# Nanobody variants against a Haloprofundus DUF2171 protein

The target, a DUF2171 domain-containing protein from Haloprofundus: MASQLSEDDVDKPVYDDDGNEVGTVDEVTDEGFYLRFGEGVQVTWSGADEERYPIGSGSVADVTADRVTLEGDFEG

The starting nanobody: QVQLVETGGGLVQPGGSLRLSCTASGFTFSKSYMNWVRQAPGKGLEWLSGINKNGSTTYYADSVKGRFTISRDNAKNTLYLQMNSLQPDDTAVYFCAKSSLVFDRSGRTVNIIHKWGQGTQVTVSS

Folding the sequences together gives this model.
């Protein structure tokens, strides 16, 4: 069952597959959503200038009333 | 809760080597992306290296590529950093860090660090 985002999901917290909060849904698009990075420290060389990051819908594992959960990159 | 403890720092001469260790507890180590970062005196945090959950993929900043090697032993909940060819500019507090690796629509990644330890001092000086 594929999980899909809608505009109702804006501002929901976004979690990785291990339960860590990584940010919030900033804007929903046809192809996925923009993740706004959380208040935690972010260290990335390639994304240092960006405050939000485009996530494809294929990376979304689940959407509930309380949160969006991302797929793990590969379980092993 | 999440606890990361770095050891293995110390004083070393230029050109020398050190191996840092980081013992993890309070989370499932084998399901976490792990990193080393450092903070030189009077500077901000600098990301150095990252490693995926099973250790098959490693990432390095250009400043340390070829000199530093990250590894992990998931059976021991331990992350390592082998540092070779150390120079005075490598002097810093080194931190073990837990992160989430997130992919964008184009396949680029972003590494979101949300926990780190107290650090271990490395000093490179003659």
């Amino acid at each position: 069952m594929a999980s899909q985002l809608s505009e109702d999901d804006v501002d929901k917290p976004v979690y990785d597959d291990d339960g860590n909060e990584v940010g919030t849904v900033d804007e929903v698009t046809d192809e996925g959503f923009y993740l706004r990075f959380g208040e935690g420290v972010q260290v990335t060389w390639s994304g240092a200038d960006e405050e939000r990051y485009p996530i494809g819908s294929g990376s979304v594992a689940d959407v509930t009333a309380d949160r969006v959960t991302l797929e793990g990159d590969f379980e092993g | 809760q999440v606890q990361l403890v770095e050891t293995g720092g110390g004083l070393v001469q230029p050109g020398g080597s050190l191996r840092l260790s980081c013992t993890a507890s309070g989370f499932t180590f084998s399901k976490s992306y792990m990193n080393w970062v450092r903070q030189a005196p009077g500077k901000g945090l600098e990301w150095l290296s990252g490693i995926n959950k099973n250790g098959s993929t490693t990432y390095y900043a250009d400043s340390v590529k070829g000199r530093f090697t990250i590894s992990r032993d998931n059976a021991k909940n331990t992350l390592y950093l082998q540092m070779n060819s150390l120079q005075p500019d490598d002097t810093a507090v080194y931190f073990c860090a837990k992160s989430s690796l997130v992919f964008d629509r184009s396949g680029r990644t972003v590494n979101i660090i949300h926990k780190w330890g107290q650090g271990t001092q490395v000093t490179v000086s003659s």

The site combines hydrophobic and aromatic target strand residues (Val22, Phe37, Tyr53, Leu70) with acidic loop residues (Asp16, Glu31, Asp73). The nanobody reaches it mainly through CDR3. Numbering is sequential along each chain and follows no antibody scheme.

All structures and effects on binding here are a model's predictions, presumably reasonable but not measured. Each trial makes one change to the reference, the best design so far.

## Val102 to Ile

What does an extra carbon do at this CDR3 position? The score is about the same, and valine stays. Both side chains rest against target Leu70, so the two β-branched residues seem interchangeable here, although binder Tyr33 loses its hydrogen bond to target Asp73.

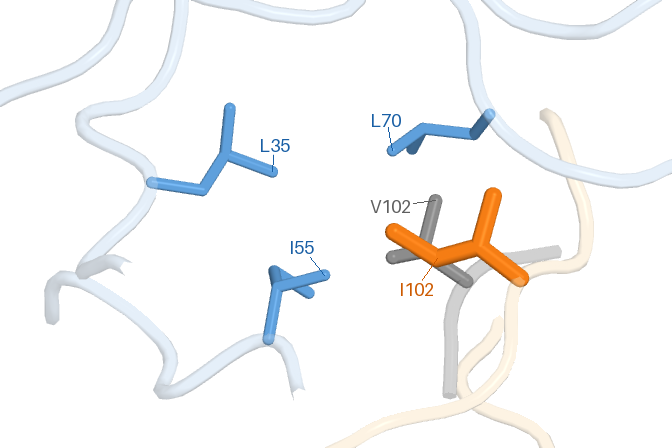
Val102 to Ile, with the old side chain gray, the new one orange, and target Leu35, Ile55 and Leu70 blue. Dashes in these pictures mark polar contacts in a single prediction; the text counts only contacts that most of the models share.

## Asn111 to Glu

How does a longer, negatively charged residue fare here in CDR3? It is disfavored by the calculation. Asparagine only grazes target Gln42, Val43 and Thr44, and the glutamate variant cannot be placed reliably. Added negative charge may suit this acidic target poorly, but the contacts do not establish a cause.

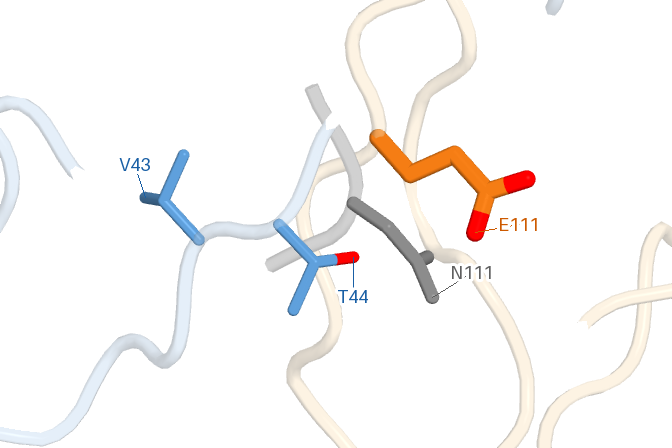
Asn111 to Glu, beside target Val43 and Thr44.

## Thr109 to Pro

What happens when proline enters CDR3? The variant is predicted to bind more tightly and becomes the reference. Threonine has a hydrogen bond with target Ser46 involving the backbone. Proline keeps that link, pairs backbone to backbone with Ser46, and lies against target Trp45. Its ring may hold the loop in a suitable shape, offsetting binder Arg105's loss of a backbone bond to target Pro54 and of contact with Gly56.

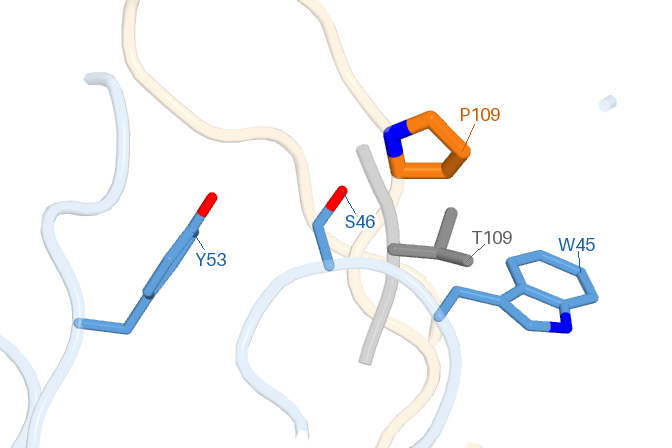
Thr109 to Pro, with target Trp45, Ser46 and Tyr53.

## Tyr33 to Phe

Does removing a hydroxyl in CDR1 matter? The variant is superior by the score, and Phe33 is carried forward. In the current reference, tyrosine has no consistent target partner, whereas phenylalanine meets target Trp45. A less polar ring plausibly sits more comfortably against the tryptophan.

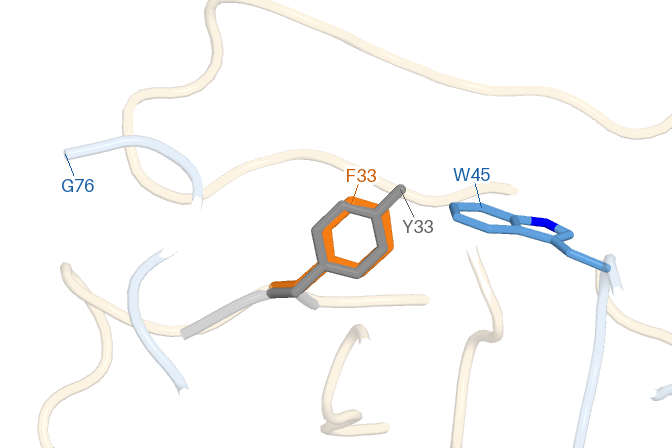
Tyr33 to Phe, with target Trp45 and Gly76.

## Val110 to Met

How does a longer, flexible side chain do at this CDR3 position? By the model, the variant is far less likely to bind. Methionine keeps valine's contacts with target Phe37, Ser46 and Tyr53 and also reaches Ile55. Despite some gains elsewhere, binder Val102 loses target Ser59, and binder Phe103 loses its backbone hydrogen bond to target Gly56. The added bulk may displace that stretch of the loop.

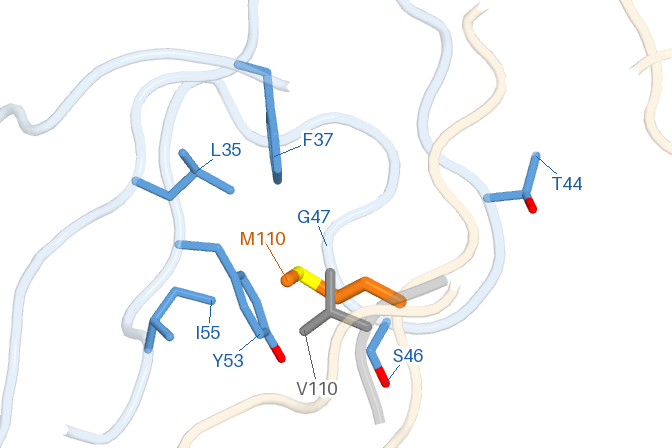
Val110 to Met, among target Phe37, Ser46, Tyr53 and Ile55.

## Val102 to Met

What does methionine do in place of the other CDR3 valine? It is strongly disfavored by the calculation. In this reference, valine nestles against target Ile55, Ser59 and Leu70, of which methionine keeps only Leu70. New hydrogen bonds appear elsewhere, but the one between binder Phe103 and target Gly56 disappears again. A long, unbranched chain seems to fit this spot poorly.

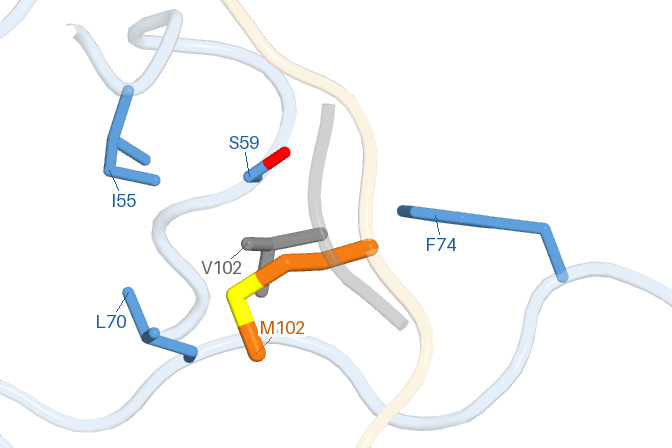
Val102 to Met, with target Ile55, Ser59, Leu70 and Phe74.

## Pro109 to Leu

What if a larger hydrophobic residue replaces the CDR3 proline? The variant is predicted to bind more weakly, so proline stays. Leucine preserves the contact with target Trp45 and the bonds to Ser46, and other binder residues even gain contacts, so the contacts do not explain the result. Proline's advantage over both threonine and leucine may come from its restrained backbone.

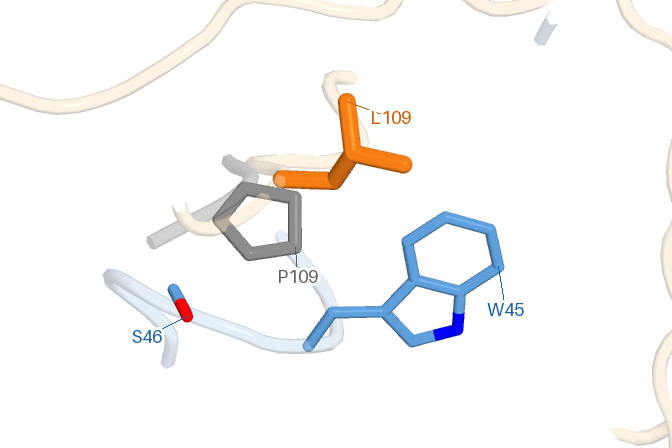
Pro109 to Leu, beside target Trp45 and Ser46.

## Asn111 to Leu

How does a nonpolar residue of similar size compare with this CDR3 amide? It is far inferior by the score. Asparagine now lies against target Thr44 and Trp45, hydrogen bonding to Thr44 through both backbone and side chain. Leucine's side chain cannot form such a bond, which may be why the model finds no dependable arrangement for the complex.

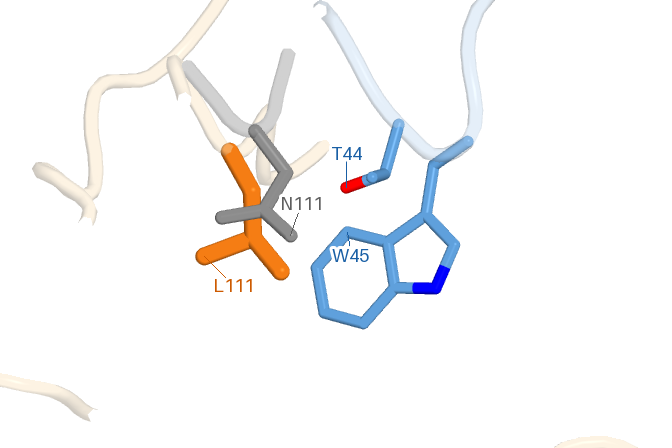
Asn111 to Leu, beside target Thr44 and Trp45.

## Arg105 to Phe

What comes of trading a CDR3 charge for an aromatic ring? Predicted binding is essentially unchanged, and arginine stays. Arginine forms a salt bridge with target Glu31 and touches Pro54. Phenylalanine gives up the bridge but spreads across target Thr29, Glu31, Gly32, Pro54, Ile55 and Gly56. The broader packing may balance the lost charge pair.

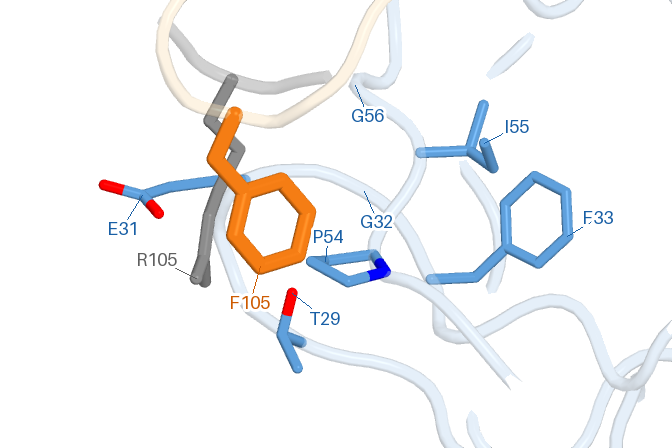
Arg105 to Phe, with target Thr29, Glu31, Pro54 and Gly56.

## Asp104 to Trp

How does a bulky aromatic fare one position earlier in CDR3? The variant is much less likely to bind, by the model. Aspartate sits against target Tyr53 and hydrogen bonds to it, while the tryptophan variant has no reliable placement. The lost polar partner, crowding, or both could be responsible.

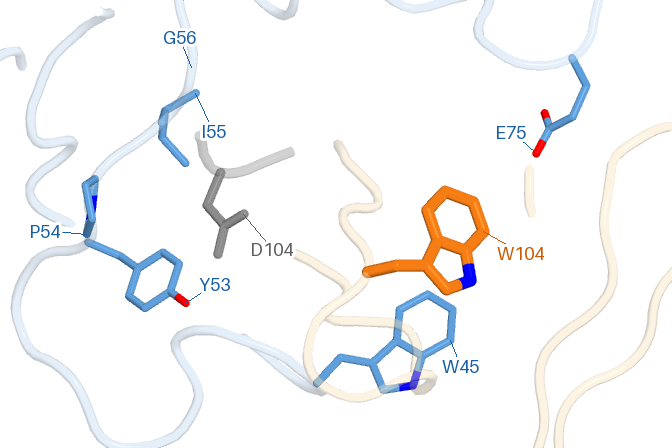
Asp104 to Trp, laid onto the reference's pose, with target Trp45, Tyr53 and Pro54.

## Val102 to Leu

What if this CDR3 side chain branches one carbon farther out? The variant is predicted to bind far more weakly. Leucine keeps target Leu70 but loses Ile55 and Ser59, and the nanobody shifts. Neighboring binder Phe103 loses its hydrogen bonds to target Gly56 and Ser59 and its contact with Phe74. Since isoleucine is tolerated, albeit in an earlier reference, branching next to the backbone may matter more than hydrophobicity alone.

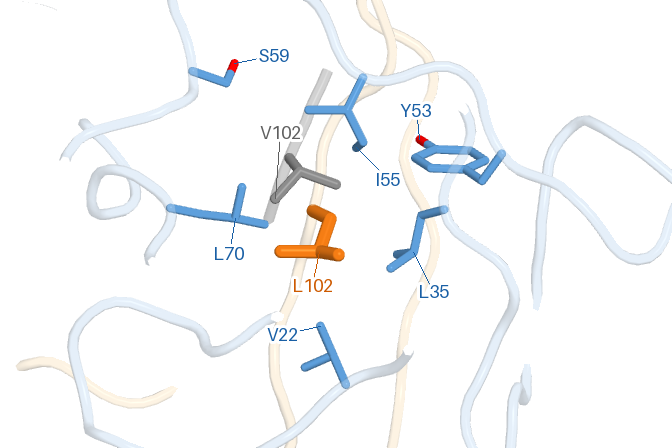
Val102 to Leu, among target Leu35, Ile55, Ser59 and Leu70.

## Leu101 to Val

What does shortening the adjacent CDR3 residue do? The change is favored by the calculation and joins the reference. Leucine touches target Trp45, while valine touches both Trp45 and Phe74. Binder Phe33 also gains Phe74, and binder Tyr59 switches to it from Trp45. The smaller side chain appears to make room for the target's phenylalanine in a hydrophobic cluster.

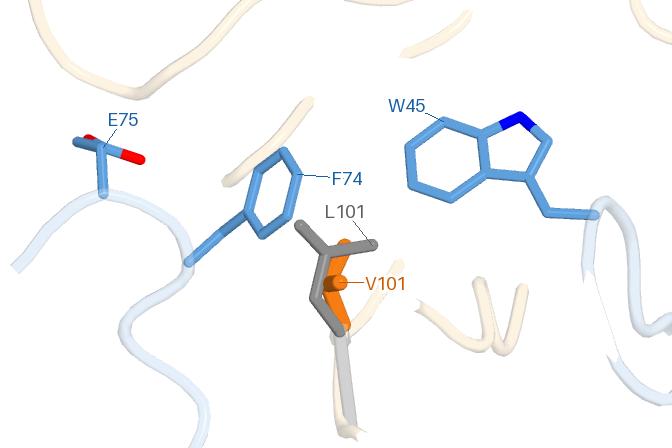
Leu101 to Val, with target Trp45, Phe74 and Glu75.

## Asn111 to Leu, with Val101 present

How does this CDR3 change fare in the updated reference? It is again strongly disfavored by the calculation. Asparagine still bonds to target Thr44 and rests on Trp45, and the leucine complex remains uncertain. The repeat supports a role for the amide that similar size cannot replace.

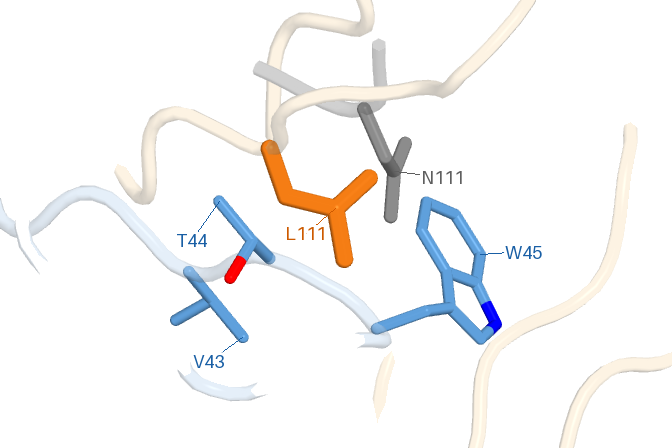
Asn111 to Leu, with target Val43, Thr44 and Trp45.

## Phe103 to Tyr

Does adding a hydroxyl to this CDR3 ring matter? The two designs are about level by the score, and phenylalanine stays. Both rings touch target Phe74, and the backbone hydrogen bonds to Gly56 and Ser59 persist, which probably explains the tolerance. Binder Lys53 loses its salt bridge to target Asp73 without an evident net cost.

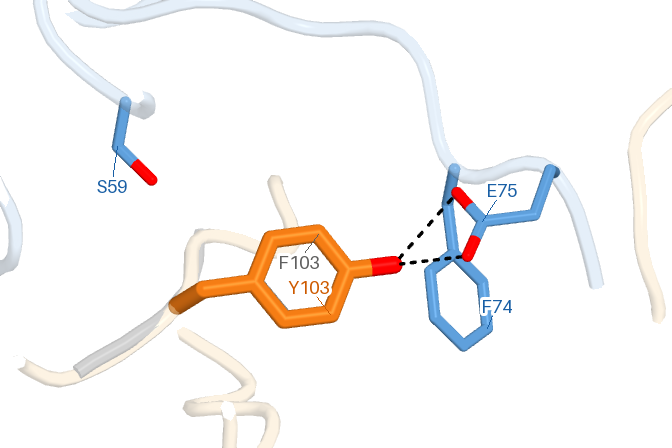
Phe103 to Tyr, with target Ser59, Phe74 and Glu75.

## Ile112 to Phe

What does an aromatic ring do late in CDR3? The variant is far inferior by the score. Isoleucine covers target Val22, Phe37 and Val41. Phenylalanine keeps these and adds Leu35 and Val43, but binder Ile113 no longer rests on target Gln42. The ring may wedge the neighboring segment away, though the contacts hardly explain so large a drop.

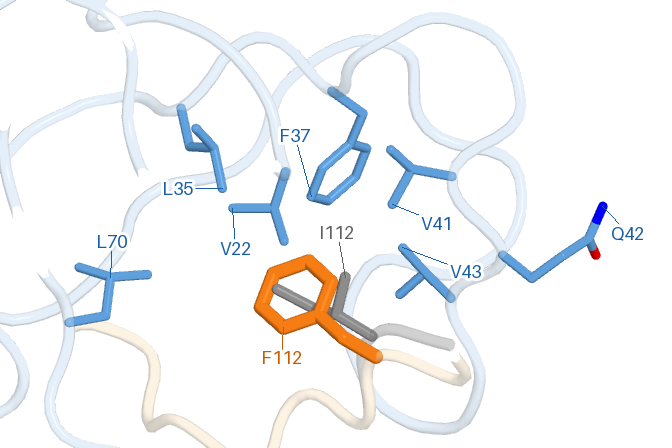
Ile112 to Phe, among target Val22, Leu35, Phe37, Val41 and Val43.

## Val102 to Asn

How does a small polar residue compare with this CDR3 valine? Predicted binding is much weaker, and valine stays. Valine fits against target Ile55, Ser59 and Leu70, whereas the asparagine variant cannot be positioned with confidence. Asparagine lacks the β-branch, and burying its amide in mostly nonpolar surroundings is probably costly.

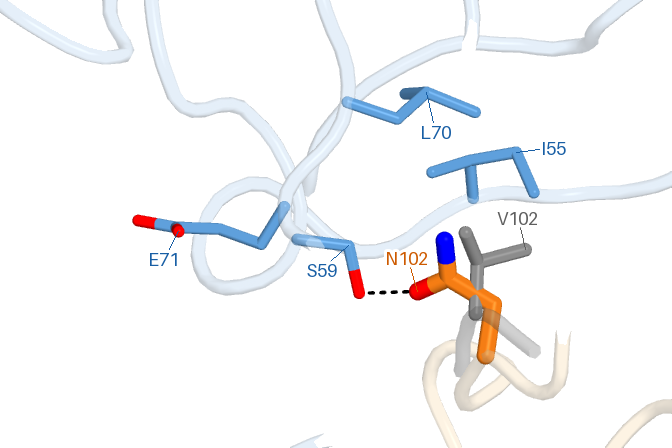
Val102 to Asn, with target Ile55, Ser59, Leu70 and Glu71.

## Tyr33 to Phe, Leu101 to Val and Thr109 to Pro together

The best design carries these three changes. It is far superior to the start by the score, and its interface is predicted with confidence.

Its sequence: QVQLVETGGGLVQPGGSLRLSCTASGFTFSKSFMNWVRQAPGKGLEWLSGINKNGSTTYYADSVKGRFTISRDNAKNTLYLQMNSLQPDDTAVYFCAKSSVVFDRSGRPVNIIHKWGQGTQVTVSS

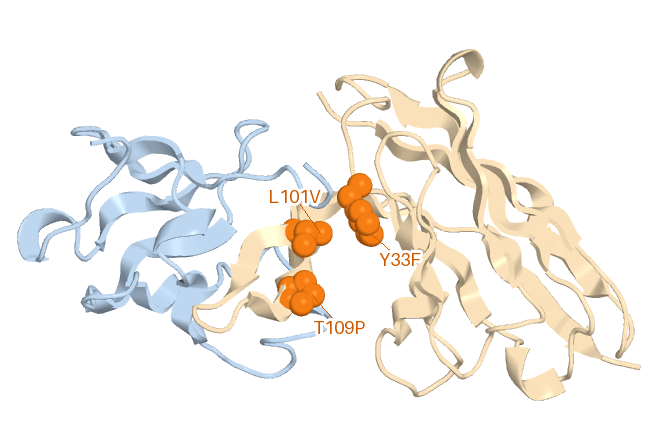
The whole final complex, with the target pale blue, the binder pale orange, and the changed side chains Phe33, Val101 and Pro109 as orange spheres.

The predictions favor a CDR3 that hydrogen bonds to the target's backbone: binder Phe103 to Gly56, Pro109 to Ser46, Asn111 to Thr44 and Ile113 to Gln42. Among the residues tried, they prefer rigid proline at 109, asparagine at 111, and aspartate at 104 facing target Tyr53.

They also favor compact, β-branched hydrophobic side chains at binder positions 101, 102, 110 and 112. Val101 joins Phe33 against target Trp45 and Phe74, while the others cover the target's strands. Binder position 103 accepts phenylalanine or tyrosine, and 105 arginine or phenylalanine.

By these predictions, the changes to avoid are methionine, leucine or asparagine at 102, extra bulk at 104, 110 or 112, and loss of the amide at 111. A larger side chain can touch more of this target and still be predicted to bind more weakly.